# Designing a minibinder against a DUF1905 domain-containing protein

The target was a DUF1905 domain-containing protein from the Terrabacteria group.

Target sequence: MTGDALEVTGEVWYWRGPAPYHFVTVPMPQAEEIREIAAEVTYGWGMIPVSGRLGATEFTTSLWPKDGGYVVPLKDAVRRAEQIDLDDTVTVHLTIAPRDR

Starting binder sequence: EELSEEEEEYIDYLKIMFAIAMDDGEEGIFSEEELKEFKKALKYLKKNRPDEFKEFVKDVRDMLDKGHISPNLLTLYKIVKEVQ

Modelled complex:
């Protein structure tokens, strides 16, 4: 456990927009911590660049601001590698990774 | 004017697609259907909210100018240029 590391645990859910995608929601206490530094690390649109690990699979992504908090998009490659499906409970290890400091 | 719920969903979708592309170095993370829906969402936004479409394109260009380049981002941006 380090000061920059976040563990996000939640159920995988599905966004039904014009094309479906899968997410895990960041719990509010952690989302509030992220919001405190968001302006310093965002690359635009409030998106928070992160590096992550789910199981044995490492990846990069951005946290998306939604409904006053943040969501973690789960890419097809990560989901397939870890055999993750809708409604599974997962734990994602995230590190905030500013891009163009 | 205020955005409708449908317009907000399209804008959110476009931003999420770009966020995913910004952060994935692997080629081909988007299916043909996802790219088709992305293009449809762009055309919808351009037709119904041209000012918001222009702002979206500007934001994407600003991100590219900062060196946030990936194969997936370039794939999406090519579609943006086709719609523009």
């Amino acid at each position: 456990m380090t000061g920059d590391a976040l563990e996000v645990t939640g159920e995988v859910w599905y966004w039904r927009g014009p094309a479906p995608y899968h997410f895990v929601t960041v719990p509010m206490p952690q989302a509030e911590e992220i919001r405190e530094i968001a302006a310093e690390v965002t690359y635009g649109w409030g998106m928070i660049p992160v590096s992550g690990r789910l199981g044995a699979t490492e990846f990069t992504t951005s946290l998306w601001p939604k409904d006053g908090g943040y969501v973690v998009p789960l890419k097809d490659a990560v989901r397939r590698a870890e055999q993750i499906d809708l409604d599974d409970t997962v734990t994602v290890h995230l590190t905030i990774a500013p891009r163009d400091r | 004017e205020e955005l409708s719920e449908e317009e907000e969903e399209y804008i959110d979708y476009l931003k999420i697609m770009f966020a995913i592309a910004m952060d994935d170095g692997e080629e081909g993370i988007f299916s043909e259907e996802e790219l088709k829906e992305f293009k449809k969402a762009l055309k919808y936004l351009k037709k119904n909210r041209p000012d918001e479409f222009k702002e979206f394109v500007k934001d994407v260009r600003d991100m590219l100018d900062k060196g946030h380049i990936s194969p997936n981002l370039l794939t999406l941006y090519k579609i943006v240029k086709e719609v523009q």

All structures and binding effects described here were computed; none were measured.

## The interface around the target's Trp45

The first round changed the binder's methionine 63 to glutamine, in helix 3, where the methionine lay against the target's Trp45. The variant behaved in the prediction as a compromised binder, and the starting design remained the running best. The complex could not be modelled reliably, leaving no new contacts to inspect. Glutamine is similar in length to methionine but ends in a polar amide, which may have suited this greasy surface poorly.

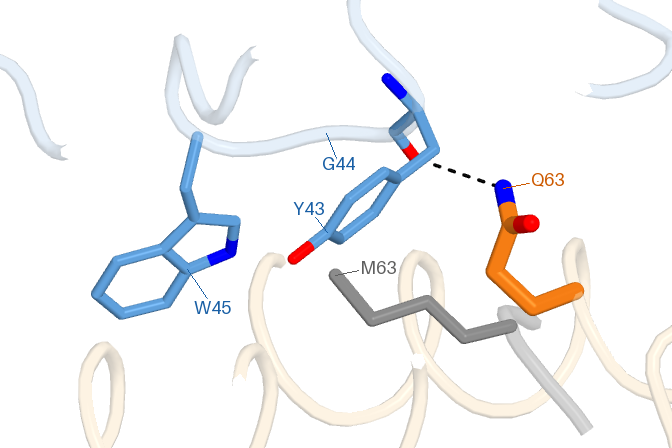
Methionine 63 to glutamine near the target's Tyr43, Gly44 and Trp45, with the old side chain in gray, the new one in orange and target residues in blue. Dashes in these pictures mark polar contacts in a single prediction; a bond that most other predictions lack is treated as absent in the text.

Round 2 combined lysine 15 to arginine, in helix 1, with aspartate 59 to isoleucine, in helix 3. Both original residues rested on the target's Trp45, and the aspartate also hydrogen-bonded to it. Following these mutations, the complex was predicted to be more stable, and the pair became the running best. Arg15 hydrogen-bonded to the backbone of Trp45 and contacted the target's Trp45, Met47 and Trp64, while Ile59 covered Tyr43, Gly44, Trp45 and Met47.

The binder also shifted. Its Ile11 and Leu14 reached Trp45 and its Asp12 formed a salt bridge with the target's Lys66, although its Phe18, Ala19 and Asp23 each gave up a contact. Arginine's flat tip and isoleucine's hydrocarbon both plausibly suited this aromatic patch, but neither could be credited alone.

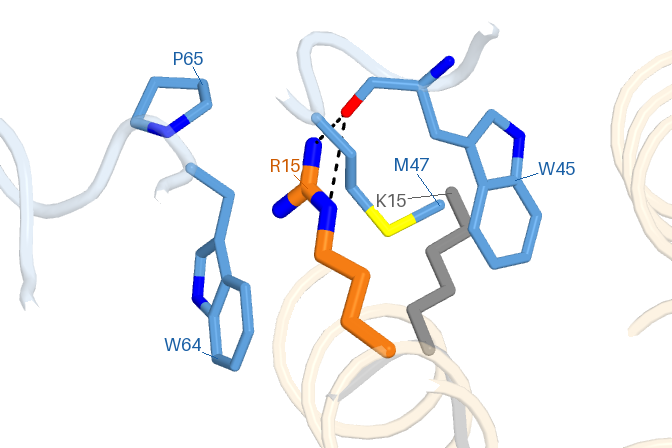
Lysine 15 to arginine, with the target's Trp45, Met47, Trp64 and Pro65.

Round 3 mutated the binder's leucine 45 to phenylalanine, in helix 2. The leucine touched the target residue that shared its number, Trp45. With this mutation made, the binder was expected to grip far more loosely than the running best, and it was discarded. No dependable arrangement of the complex emerged. Since both side chains are hydrophobic, the larger, stiffer ring was probably a poor fit.

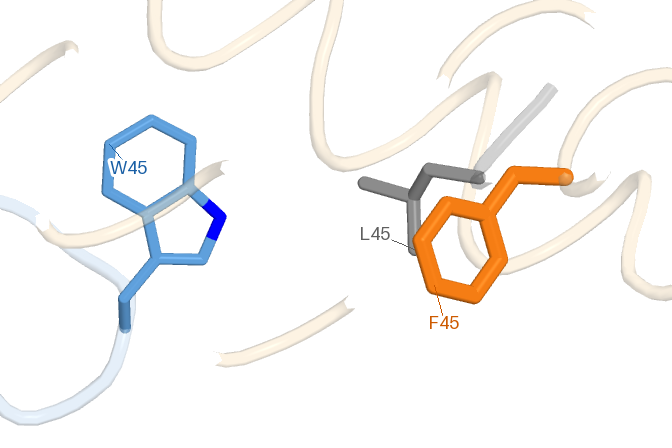
Leucine 45 to phenylalanine beside the target's Trp45.

Round 4 paired arginine 15 to tyrosine with alanine 19 to serine, both in helix 1. The arginine held the target's Trp45 backbone and lay against Trp45, Met47 and Trp64, whereas the alanine only grazed Trp64. The double change badly hurt predicted binding and was dropped. The binder could not be placed with confidence. Tyrosine may have failed to reproduce the arginine's hydrogen bond, and serine is less favorable in a helix than alanine, but this round could not separate the two effects.

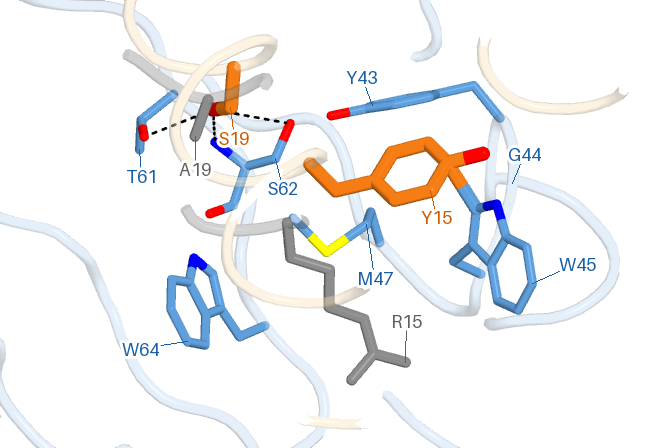
Arginine 15 to tyrosine and alanine 19 to serine, with the target's Tyr43, Gly44, Trp45, Met47, Thr61, Ser62 and Trp64.

In round 5, the mutation was leucine 14 to valine, at another helix 1 position touching the target's Trp45. In the model it seemed to hurt greatly, so Leu14 stayed. Valine made no consistent contact with the target. The binder's Leu45 also lost Trp45, and its Phe18 and Ile59 lost Met47, although its Asp12 gained Trp64. Shortening one side chain apparently loosened a whole hydrophobic cluster.

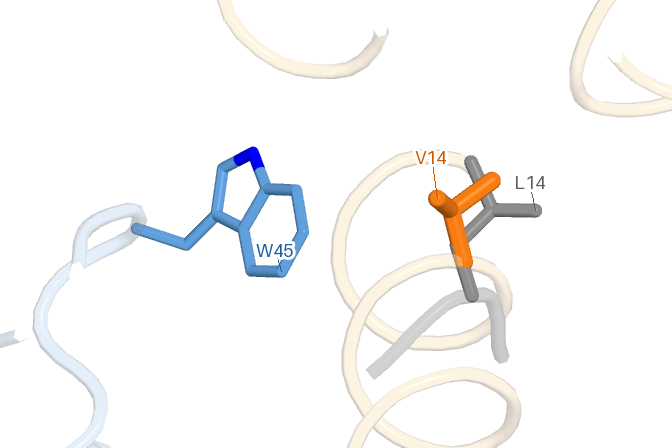
Leucine 14 to valine next to the target's Trp45.

## Helix 2 and the neighboring contacts

Round 6 changed glutamate 34 to isoleucine, at a helix 2 position with no lasting target contact. The variant was computed to be a poorer binder and was set aside. Isoleucine brushed the target's Pro18, the binder's Arg15 gained the target's Pro65, and its Asp12 lost the target's Trp15. These small changes did not clearly explain the decline.

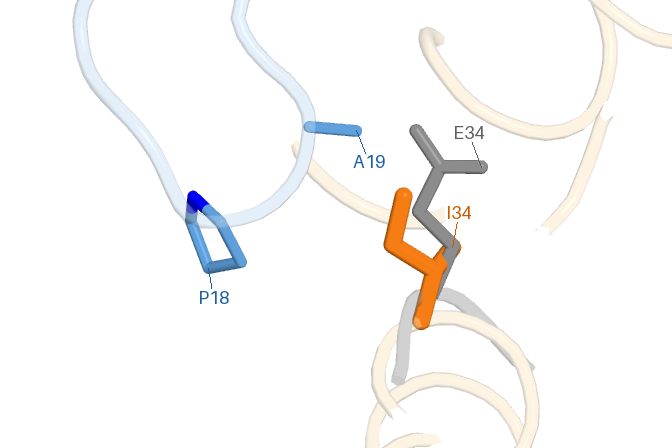
Glutamate 34 to isoleucine near the target's Pro18 and Ala19.

Round 7 tested arginine 15 to tyrosine alone, again replacing the residue that spanned the target's Trp45, Met47 and Trp64. The resulting complex was predicted to be far less stable, and arginine was retained. Once more there was no trustworthy model of the bound state. Tyrosine was therefore enough to cause a large loss without the serine of round 4. The site probably needed arginine's flexible reach and hydrogen-bond donors more than another aromatic ring.

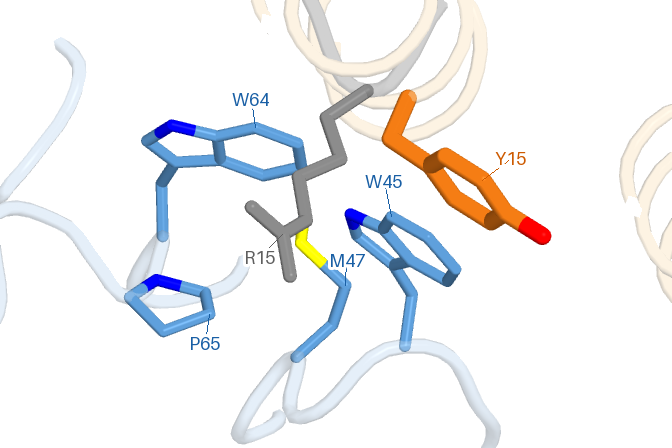
Arginine 15 to tyrosine, with the target's Trp45, Met47, Trp64 and Pro65.

Round 8 combined glutamate 34 to glutamine with glutamate 55 to serine. Glu34 had no regular partner on the target, while Glu55, in helix 3, leaned on Trp45. With both mutations in place, the modelled grip was much looser than that of the running best, and neither was kept. Gln34 skimmed the target's Ala19 and Pro20, and Ser55 was left at the edge of Trp45. Serine's short side chain may have uncovered the tryptophan, though the loss of negative charge at either position could also have mattered.

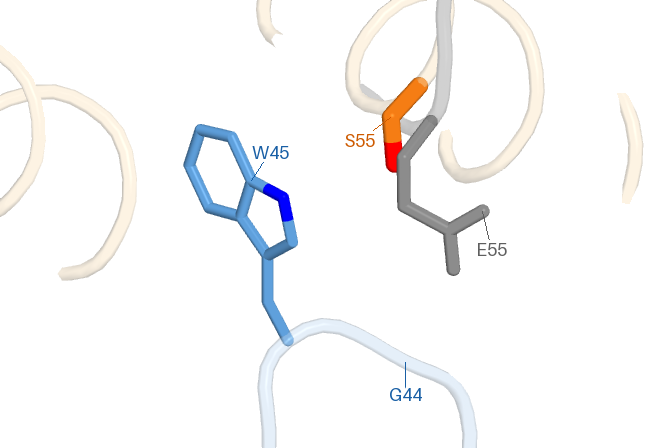
Glutamate 55 to serine beside the target's Gly44 and Trp45.

Round 9 changed glutamate 34 to aspartate and leucine 45 to threonine, both in helix 2. Of the old residues, only the leucine steadily touched the target, at Trp45. The change was very harmful to predicted binding and went no further. Asp34 lightly met the target's Pro18 and Ala19, Thr45 lost hold of Trp45, and the binder moved. Its Phe18 reached Trp45 and its Asp23 hydrogen-bonded to Tyr21 and Thr61, but its Ile11 left Trp45 and its Asp12 left Trp15 and Lys66. Threonine was plausibly too small and polar to replace leucine, although the aspartate may have shared the blame.

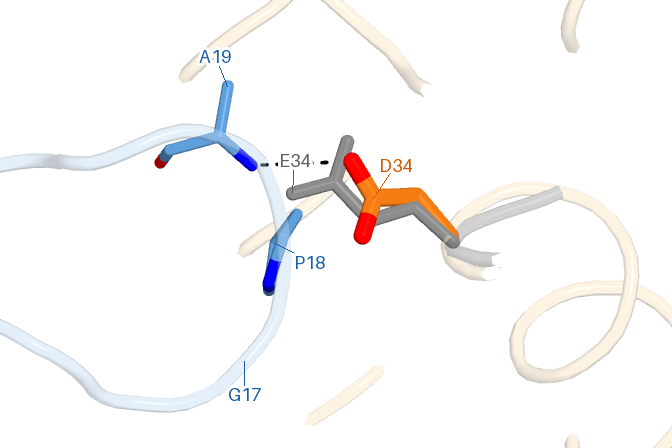
Glutamate 34 to aspartate near the target's Gly17, Pro18 and Ala19, with the old binder overlaid on the new pose.

Round 10 joined glutamate 27 to lysine, at a loop position without a stable target contact, with leucine 45 to lysine, at the helix 2 contact with the target's Trp45. The pair seemed to hurt severely in the prediction and was rejected. No convincing complex was obtained. Lys45 may have brought charge into a hydrophobic cluster, while Lys27 could have been repelled by the target's nearby Lys75.

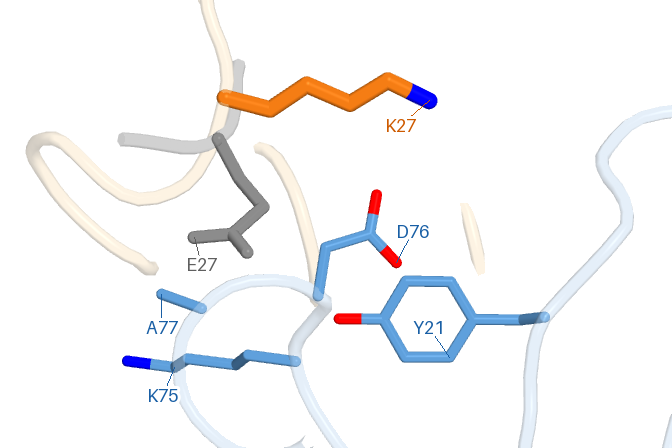
Glutamate 27 to lysine, with the target's Tyr21, Lys75, Asp76 and Ala77.

## Helix 1 and the target's aromatic surface

Round 11 mutated isoleucine 16 to leucine, where helix 1 sat among the target's Trp15, Tyr21, Phe23 and Trp64. The variant behaved as an improved binder in the prediction and became the running best. Leucine kept the same aromatic partners, and the binder's Asp23 stopped leaning on the target's Lys75, so the contacts did not explain the gain. Leucine branches farther from the backbone than isoleucine, which may have favored the helix or given a closer fit.

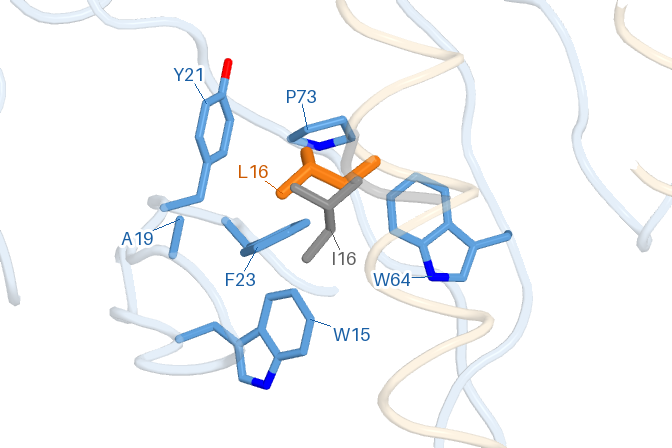
Isoleucine 16 to leucine among the target's Trp15, Ala19, Tyr21, Phe23, Trp64 and Pro73.

Round 12 combined tyrosine 13 to phenylalanine with aspartate 24 to proline. The tyrosine lay against the target's Trp15, Pro18 and Ala19, and the aspartate, in the loop after helix 1, glanced off Lys75. Following these mutations, the computed complex was more stable, and both were carried forward. Phe13 kept the tyrosine's partners, while Pro24 had no persistent target contact. The binder's Glu8 gained a salt bridge with Lys66, its Glu9 and Tyr10 reached Pro18, and its Asp23 lost a hydrogen bond to Thr60. Removing the hydroxyl may have suited the nonpolar surface, or proline may have stiffened the loop; neither was tested alone.

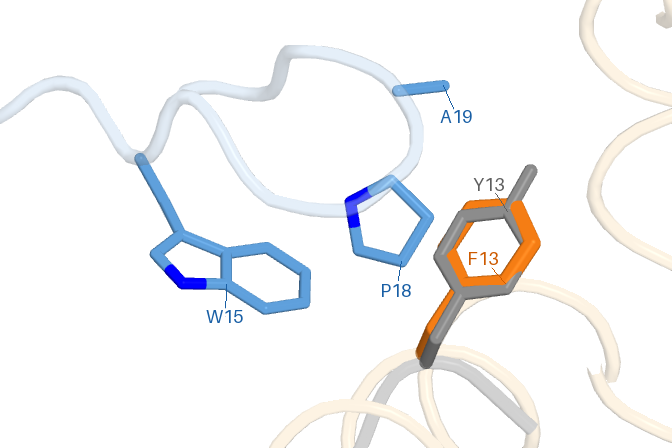
Tyrosine 13 to phenylalanine against the target's Trp15, Pro18 and Ala19.

Round 13 changed isoleucine 11 to glutamate, at a helix 1 contact with the target's Trp45. The binder was then expected to grip more loosely than the running best, so Ile11 remained. Glutamate still touched Trp45 and the binder's Asp23 regained its bond to Thr60, but its Ile59 lost Met47. A carboxylate was probably a poorer neighbor for the tryptophan than a hydrocarbon, even with the contact preserved.

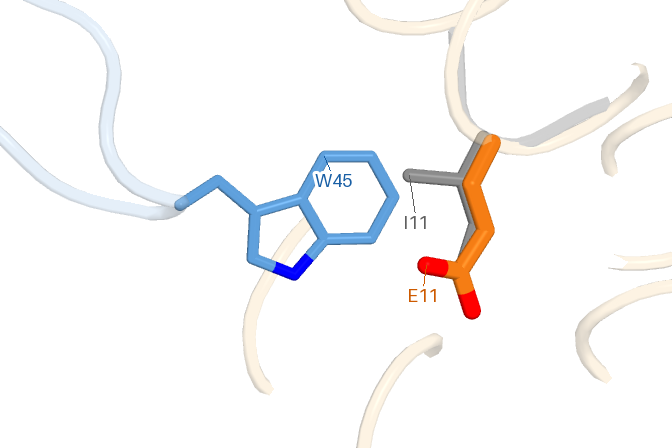
Isoleucine 11 to glutamate beside the target's Trp45.

Round 14 made the neighboring mutation, aspartate 12 to glutamate. The aspartate touched the target's Trp15 and formed a salt bridge with Lys66. This change greatly hurt predicted binding and was not adopted. The binder's position became too uncertain to read contacts from. Because the charge was unchanged, the extra methylene may have crowded the site or misplaced the carboxylate.

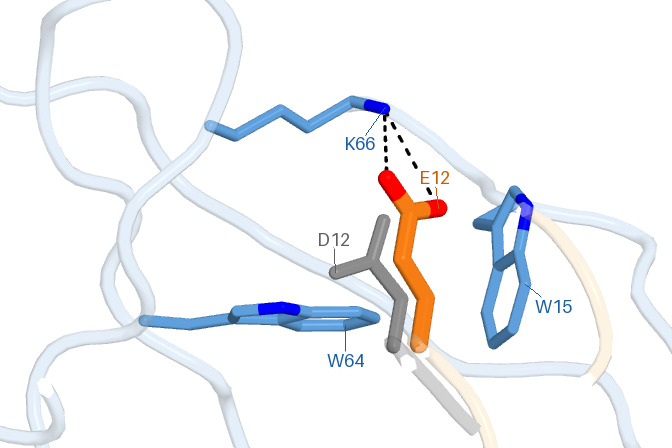
Aspartate 12 to glutamate, with the target's Trp15, Trp64 and Lys66.

## In and around the helical contact face

Round 15 mutated glutamate 52 to leucine, in helix 3, where the glutamate hydrogen-bonded to the target's Trp45. The change seemed to help in the model, giving a new running best. Leucine itself only brushed Trp45, but the binder's Glu55 took over the hydrogen bond, and its His68 gained one to the backbone of the target's Arg99. The benefit may have been indirect, arising from this rearrangement.

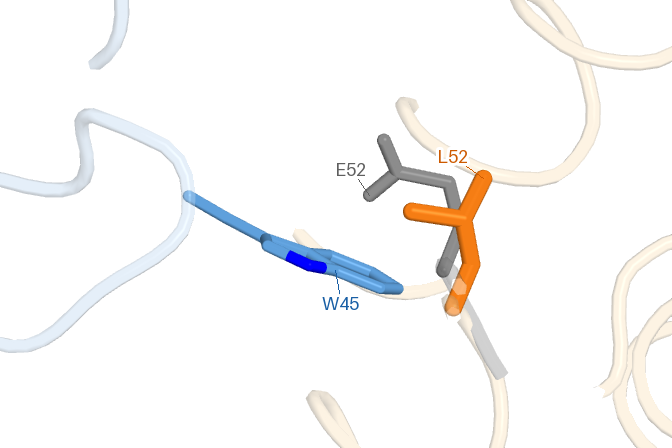
Glutamate 52 to leucine near the target's Trp45.

Round 16 changed arginine 15 to aspartate, at the helix 1 residue that bonded to the target's Trp45 backbone and contacted Met47 and Trp64. The variant was predicted to be a severely compromised binder and was abandoned. It yielded no reliable bound structure. Aspartate is short and oppositely charged and, like tyrosine, presumably could not supply arginine's combination of reach and hydrogen bonding.

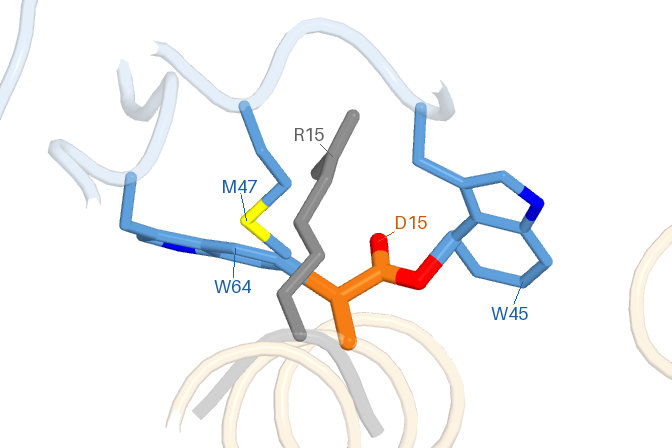
Arginine 15 to aspartate, with the target's Trp45, Met47 and Trp64.

Round 17 tried glutamate 9 to aspartate, early in helix 1, where the glutamate rested on the target's Pro18. The modelled complex was less stable afterward, and Glu9 was kept. Aspartate made only a faint contact with the target's Trp15. Farther along, the binder's Leu16 lost Pro73 and its Ile20 lost Pro73 and Lys75. The shorter side chain may have altered how the whole helix sat.

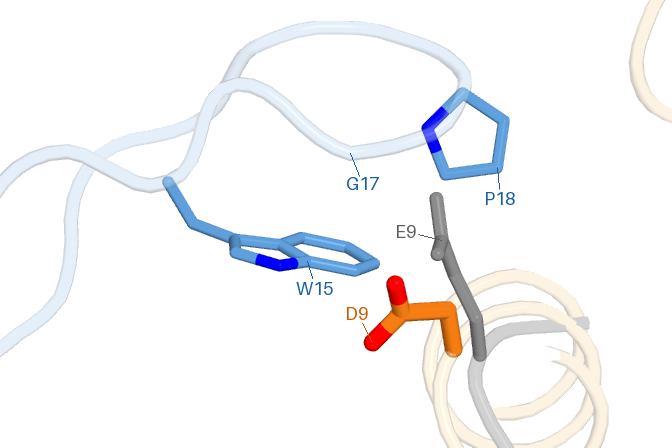
Glutamate 9 to aspartate near the target's Trp15, Gly17 and Pro18.

Round 18 changed phenylalanine 30 to methionine, at a loop position that did not steadily touch the target. With this mutation made, the predicted grip was looser, and the running best stood. Methionine also stayed clear of the target. The binder's Asp23 gained contacts with Thr60 and Lys75, but its Ile20 lost Pro73 and Lys75, and its Glu26 lost a salt bridge with Lys75. Phe30 probably helped hold the loop and nearby helix in shape.

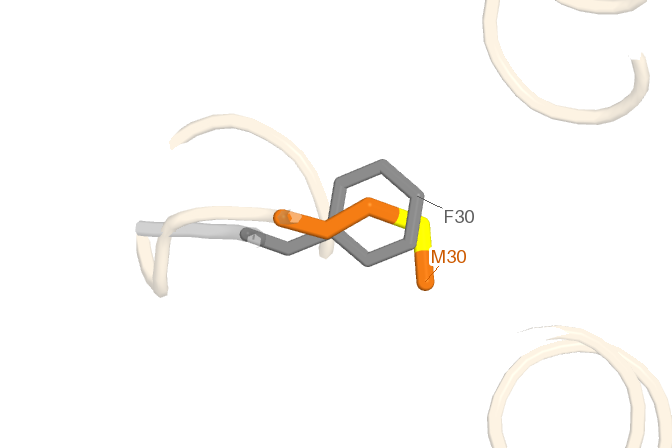
Phenylalanine 30 to methionine, with no target residue close enough to be drawn.

## What this target wants from a binder

The best design overall came from round 15. It carried Phe13, Arg15, Leu16, Pro24, Leu52 and Ile59, had a confidently modelled interface, and was predicted to bind far better than the starting design.

Final binder sequence: EELSEEEEEYIDFLRLMFAIAMDPGEEGIFSEEELKEFKKALKYLKKNRPDLFKEFVKIVRDMLDKGHISPNLLTLYKIVKEVQ

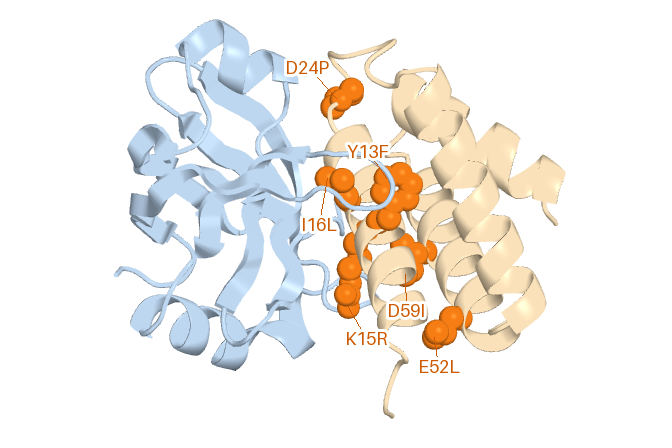
The final complex, with the target in pale blue, the binder in pale orange and the side chains that differ from the start as orange spheres.

The predictions favored a hydrophobic collar around the target's Trp45, built from the binder's Ile11, Leu14, Leu45, Phe56 and Ile59, with Glu55 supplying a hydrogen bond. The binder's Arg15 tied the Trp45 backbone to Met47 and Trp64, and its Met63 covered Tyr43 and Arg99. On the target's aromatic surface, they favored leucine at binder position 16 and were consistent with phenylalanine at 13, over Trp15 and Pro18. Acidic residues complemented the target's lysines, with Glu8 and Asp12 at Lys66, and Asp23 and Glu26 at Lys75.

The predictions argued against shrinking or enlarging the collar's leucines, placing polar groups at binder positions 11 or 63, and replacing Arg15 with tyrosine or aspartate. Length mattered as well as charge, with aspartate preferred at position 12 and glutamate at 9. They also favored keeping the binder's Phe30 and Glu34, although neither steadily touched the target.